Changes to a minibinder against a Rieske domain-containing protein

The target is a Rieske domain-containing protein from a Pelagibacterales bacterium.

Target sequence: MIKKKIGTINELDKNNQFSRWVNDHDILIYKHDNKIEAISNICPHFGGPIGYHEIKIVDNKPVFTCLWHNLQFCIKSGECTTHNNLKLRKYNVEVEDEAIFVYIN

Starting binder sequence: SPEEEQEKKVFELLKKIMREKGYSEEDIEEAYRLFLLLKEAHPEIVENMSAENIAKMMAEVYRMYQHPLYRKLKNKFLQ

Structure prediction before any mutation:
Amino acid sequence: MIKKKIGTINELDKNNQFSRWVNDHDILIYKHDNKIEAISNICPHFGGPIGYHEIKIVDNKPVFTCLWHNLQFCIKSGECTTHNNLKLRKYNVEVEDEAIFVYIN
Amino acid sequence: SPEEEQEKKVFELLKKIMREKGYSEEDIEEAYRLFLLLKEAHPEIVENMSAENIAKMMAEVYRMYQHPLYRKLKNKFLQ
């Protein structure tokens, strides 16, 4: 398990959400329910970005939508609501001294 | 034309977004060229997006494509 600094609380507060490469992972950092969470920023369908717009509520589920082909991903599970077997990886997050860390592998 | 107005608006929005992120004017022009290539190769991706969402998306695509993993895929994906 590899722990990597991905950003800061200040950066998250200024930008509301942000994405960054950590090794071969492009990871989207955002707040939900007063928690800092992390999900893959790479749509598994065509490889387009996820995190260029805000979380929306669709059918009482918080989702990110990949607008390339309108795939919706539940932020809780990472599962696509419209395509079987498409999923965004969720990453574990830790905050230390205003720094945000993610765990990869 | 409506298409030319979309392209102009996307370029102006890219400049605003990418300058705030510290990108050079060359970076912005390259992101704009990638948008035009994406639109030509995959018009279904952009045809129902606002210019604002297109610009936000293309700024992210440009950032993602700077990584070695995505540079190889960029040429394949946009063909």

All structures and binding outcomes here come from prediction rather than measurement.

Round 1 makes the change R63V in the binder's helix 4, and predicted binding is far weaker. The arginine lies against target S19 and forms a salt bridge with target D26. Valine is short and uncharged, and the variant has no reliable placement, which suggests that the charge pair anchors the binder.

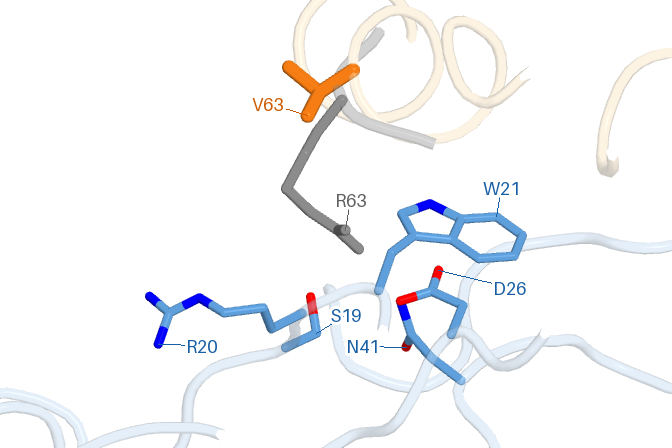
R63V near target S19, W21 and D26, with the old side chain gray, the new one orange and target residues blue. Only one of the repeated predictions is pictured each time, with dashes for its possible hydrogen bonds; the text goes by what most predictions agree on, which may be fewer bonds.

Round 2 combines E44D and H67G and comes out far behind in the prediction. Binder position 44, in helix 3, only grazes target W68 and H69 either way. The loop residue H67 rests on target W21 and hydrogen bonds to the target's N23 backbone, while glycine keeps almost none of this. That loss is the likelier cause, though the changes are not separated.

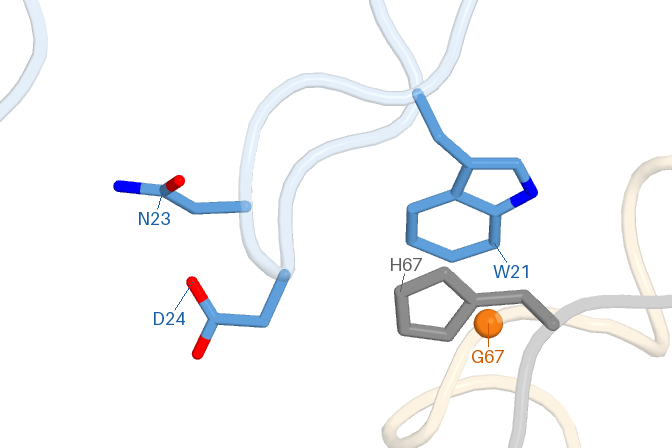
H67G beside target W21, N23 and D24.

Round 3, E60M in helix 4, gives a poorer predicted binder. Methionine removes a negative charge near target D26 and extends the packing from target P49 to G51 and Y52. Both look helpful, but binder M57 leaves target W68 and binder N53 leaves target L67, which may offset the gain.

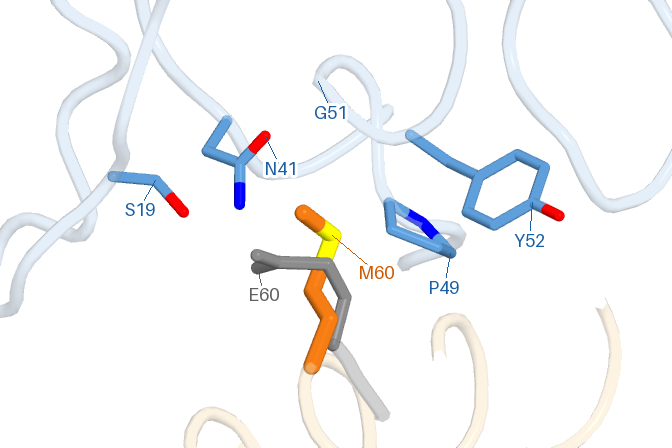
E60M with target P49, G51 and Y52.

Round 4 pairs H42P with F77L, and the calculation strongly disfavors it. Binder H42, in a loop, contacts target F46, and binder F77, in helix 5, contacts target F46 and W68. The variant yields no trustworthy complex. Proline may distort the loop, but neither change can be singled out.

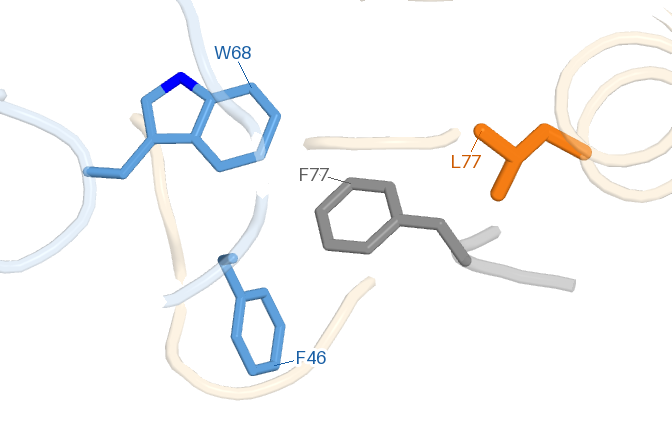
F77L near target F46 and W68, with the variant laid onto the earlier design's pose.

Round 5 tries N53Y in helix 4, which is predicted to bind far more weakly. The small asparagine sits against target L67, and with tyrosine the binder cannot be placed with confidence. The site may lack room for a ring.

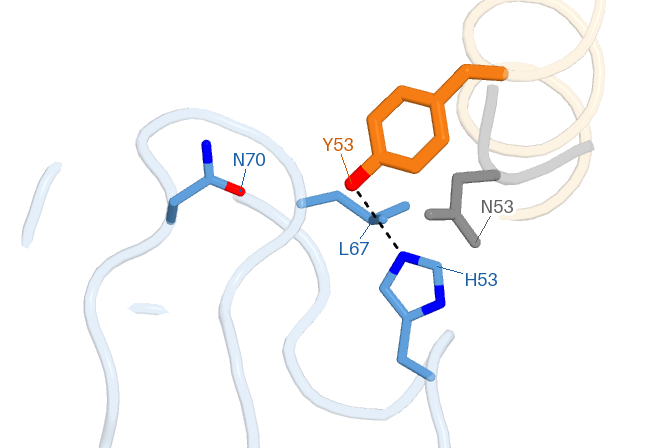
N53Y next to target H53 and L67.

Round 6, I45Y in helix 3, comes out behind in the prediction. Both side chains lie against target W68 and H69, so the contacts do not explain the drop.

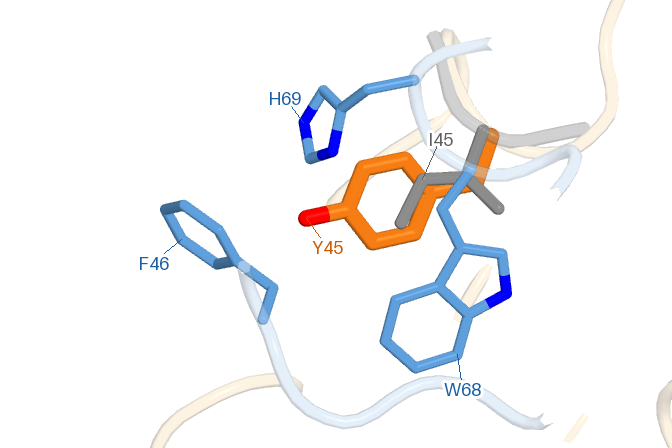
I45Y with target F46, W68 and H69.

Round 7 brings N53D and L73K, and predicted binding is stronger. Aspartate, similar in size to asparagine, stays against target L67 and adds a hydrogen bond to target H53. Binder R63 also gains a hydrogen bond to target S19. Position 73, in helix 5, has no lasting target contact either way, so N53D is the more plausible contributor, though untested alone. Both changes carry forward.

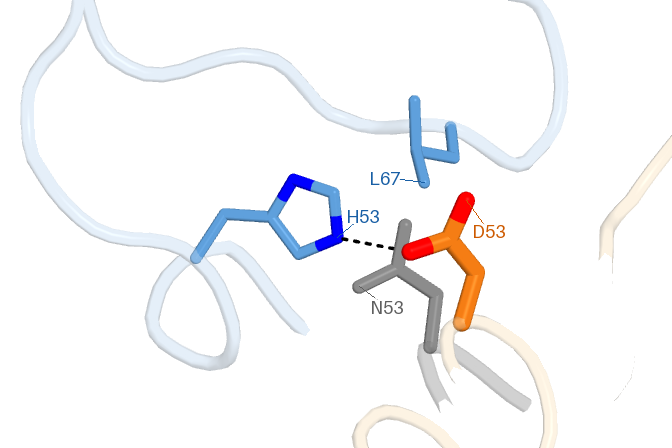
N53D beside target H53 and L67.

Round 8, R63L with F77L, falls far behind the best design so far in the prediction. No dependable complex emerges. Leucine cannot reproduce the arginine's bonds to target S19 and D26, and binder F77 had been resting on target G47 and W68. Given round 1, losing the arginine could be enough.

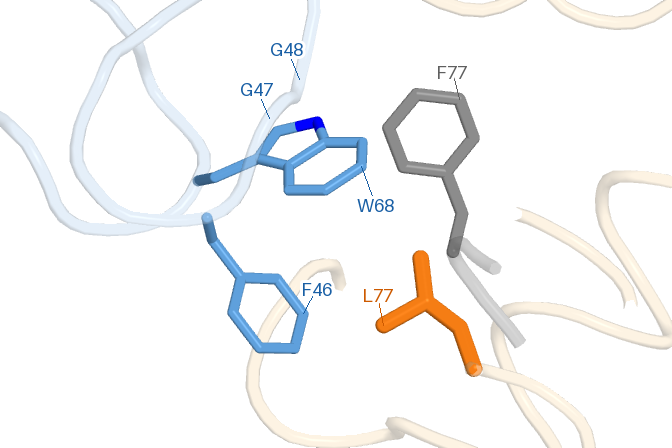
F77L near target F46, G47 and W68, with the variant laid onto the earlier design's pose.

Round 9 makes R63N, a much poorer predicted binder, again without a credible placement. Asparagine can form hydrogen bonds but is short and neutral. Polarity alone apparently cannot replace a long, positive side chain reaching target D26.

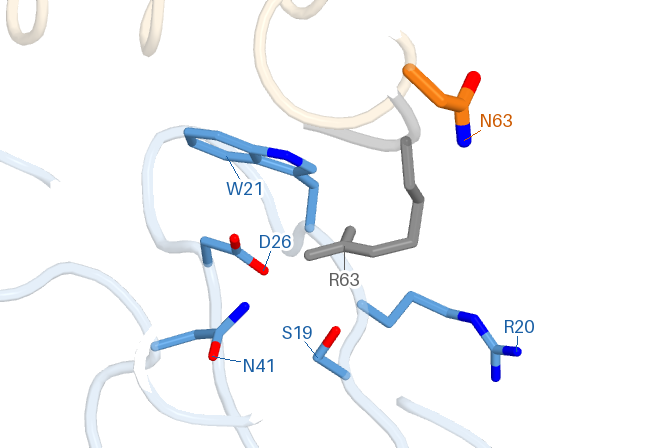
R63N with target S19, W21 and D26.

Round 10, F77A, is favored by the calculation. The ring's packing against target G47 and W68 gives way to a faint contact with target F46. Meanwhile binder L38 meets target W68, binder E44 hydrogen bonds to target H69, and binder K56 meets target Y52. Binder R63 loses its hydrogen bond to target S19, and binder L69 leaves target D24. Removing the bulk may let the helices settle better. F77A is kept.

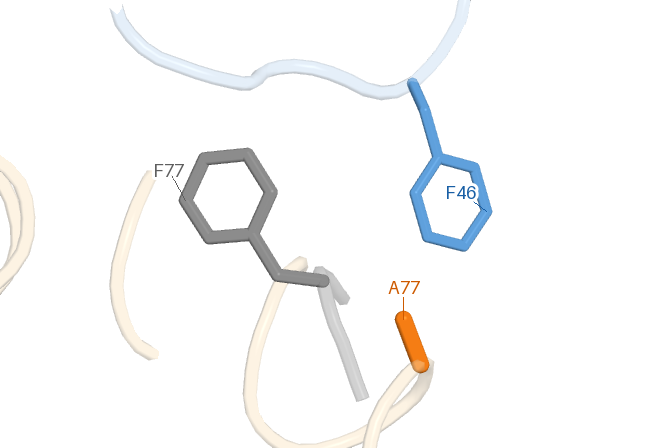
F77A near target F46, with the old binder laid onto the new pose.

Round 11 combines Q6R and K74L and comes out ahead in the prediction. Position 6, in helix 1, makes no consistent target contact. In helix 5, the lysine's hydrogen bond to the target's F46 backbone is traded for a leucine that just brushes target W68. Binder L69 returns to target D24, while binder K56 loses its packing on target Y52. These contacts offer no clear reason for the gain. Both changes join the best design so far.

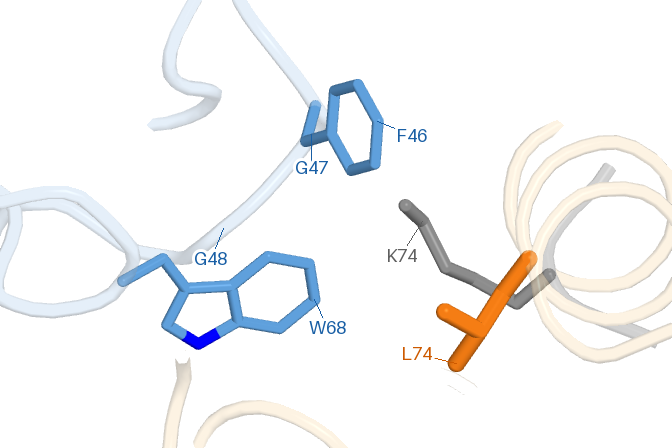
K74L with target F46, G47 and W68.

Round 12 tries R63F, and predicted binding is much weaker. The ring finds target W21, but the salt bridge to target D26 and the contact with target S19 are gone. Binder M57 also slips off target P49 and Y52. Aromatic packing seems a poor substitute for the charge pair.

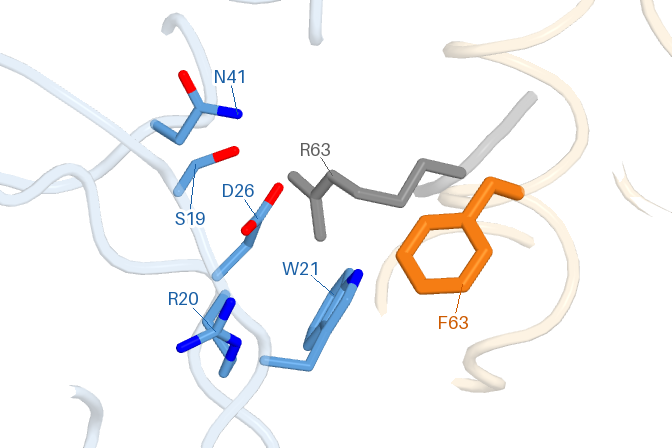
R63F among target S19, W21 and D26.

Round 13, I45L with Y70P, is strongly disfavored by the calculation. Leucine keeps target W68 but loses target H69. In helix 5, proline still touches target W21 but gives up the tyrosine's packing and backbone hydrogen bond at target G47. Proline also tends to disrupt helices, so Y70P may be the costlier change, though neither is isolated.

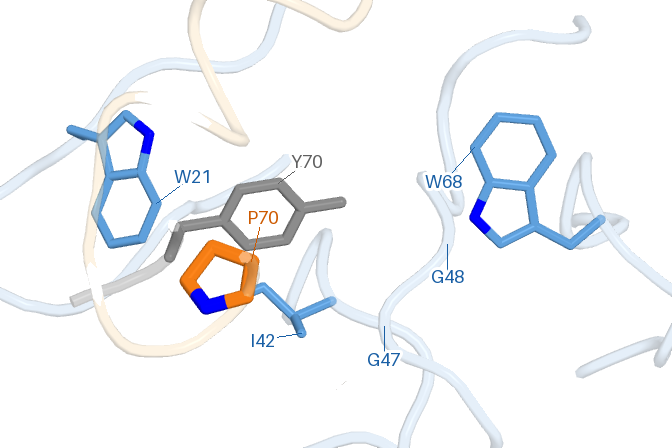
Y70P with target W21, I42 and G47.

Round 14 makes H67R, which is predicted to bind more weakly. Arginine retains the contact with target W21 and the hydrogen bond to the target's N23 backbone. It loses the packing and hydrogen bond that histidine by now makes with target D24, despite a charge that should suit aspartate. The compact ring probably fits this spot better.

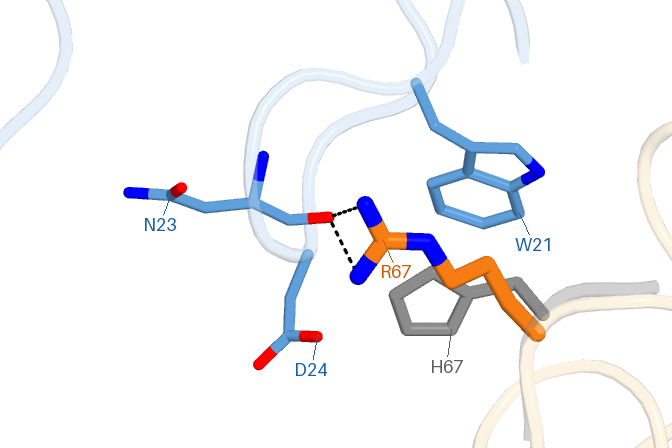
H67R beside target W21, N23 and D24.

Round 15 pairs H67R with L74I, giving a far poorer predicted binder than the best design so far. Isoleucine sits against target G47 and W68, but arginine now holds only target W21, and binder M64 loses its backbone hydrogen bond with that residue. Comparison with round 14 suggests that L74I adds a cost in this setting, perhaps by shifting the binder.

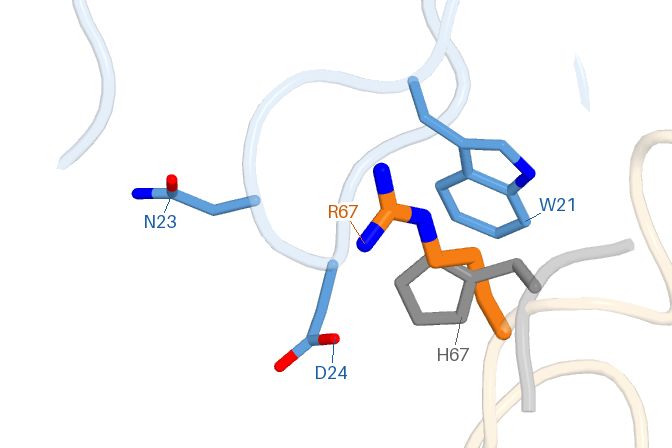
H67R with target W21, N23 and D24.

Round 16, M64K with L74F, comes out about level in the prediction. In helix 4, lysine keeps target P49 and gains a salt bridge to target D26 and a hydrogen bond to the target's N41 backbone. It loses the methionine's contact with target I42 and the backbone hydrogen bond with target W21. Phenylalanine leans on target W68, while binder M57 leaves target P49 and Y52. Gains and losses may cancel, and neither change is kept.

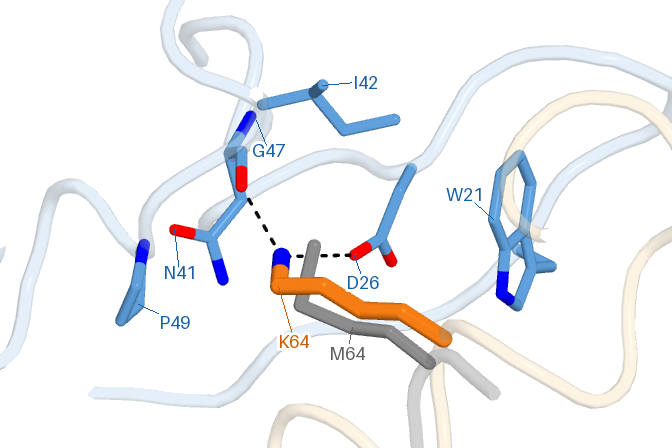
M64K among target W21, D26, N41, I42 and P49.

Round 17 combines K56R and H67F, and predicted binding is weaker. Arginine, in helix 4, makes fuller contact with target Y52. Phenylalanine still lies on target W21 but cannot make the histidine's hydrogen bonds to target N23 and D24. That loss is the likelier cause, though the changes come together.

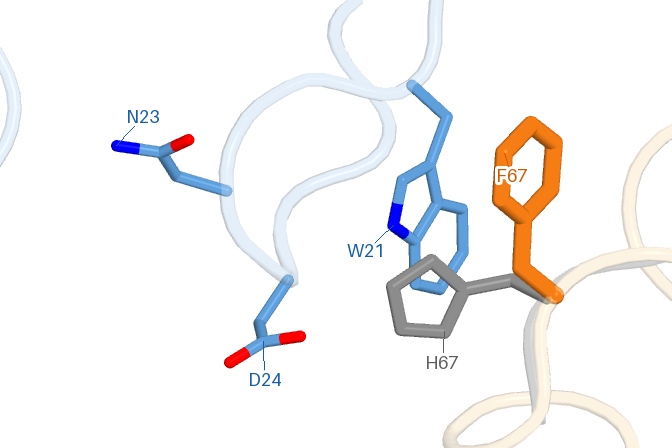
H67F beside target W21, N23 and D24.

The best design overall comes from round 11 and carries Q6R, N53D, L73K, K74L and F77A. It is a far better predicted binder than the start, with a confidently modelled interface.

Final binder sequence: SPEEEREKKVFELLKKIMREKGYSEEDIEEAYRLFLLLKEAHPEIVENMSAEDIAKMMAEVYRMYQHPLYRKKLNKALQ

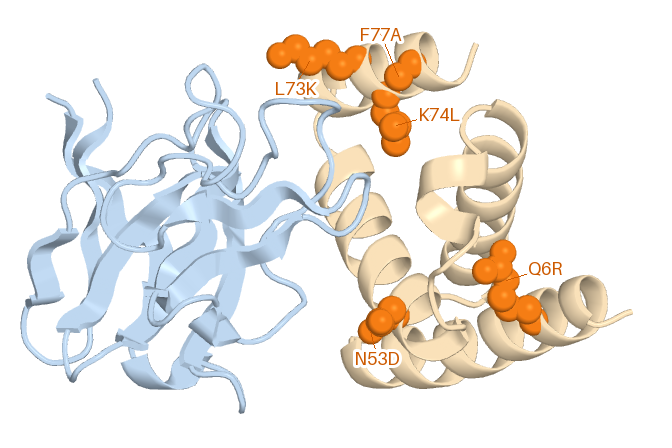
The whole final complex, with the target pale blue, the binder pale orange and side chains that differ from the start as orange spheres.

Against this target, the predictions most clearly favor arginine at binder position 63, paired with target D26. They also favor histidine at binder position 67, whose polar ring serves target W21, N23 and D24. At binder position 53 they prefer a small polar residue, with aspartate reaching target H53, and at 77 alanine does better than phenylalanine.

The modelled interface also rests on hydrophobic packing. Binder L38, I45 and M57 meet target W68, binder M49 meets target L67, and binder M57, V61 and M64 cover target P49. Binder Y70 adds a ring against target W21 and a hydrogen bond to the target's G47 backbone. Binder E60 hydrogen bonds to target S19 and N41, and is favored over methionine despite the nearby like charge.

The predictions argue against neutral replacements for binder R63, tyrosine at binder positions 45 or 53, and methionine at 60. Proline at binder positions 42 or 70 is also suspect, although each appears only alongside another change.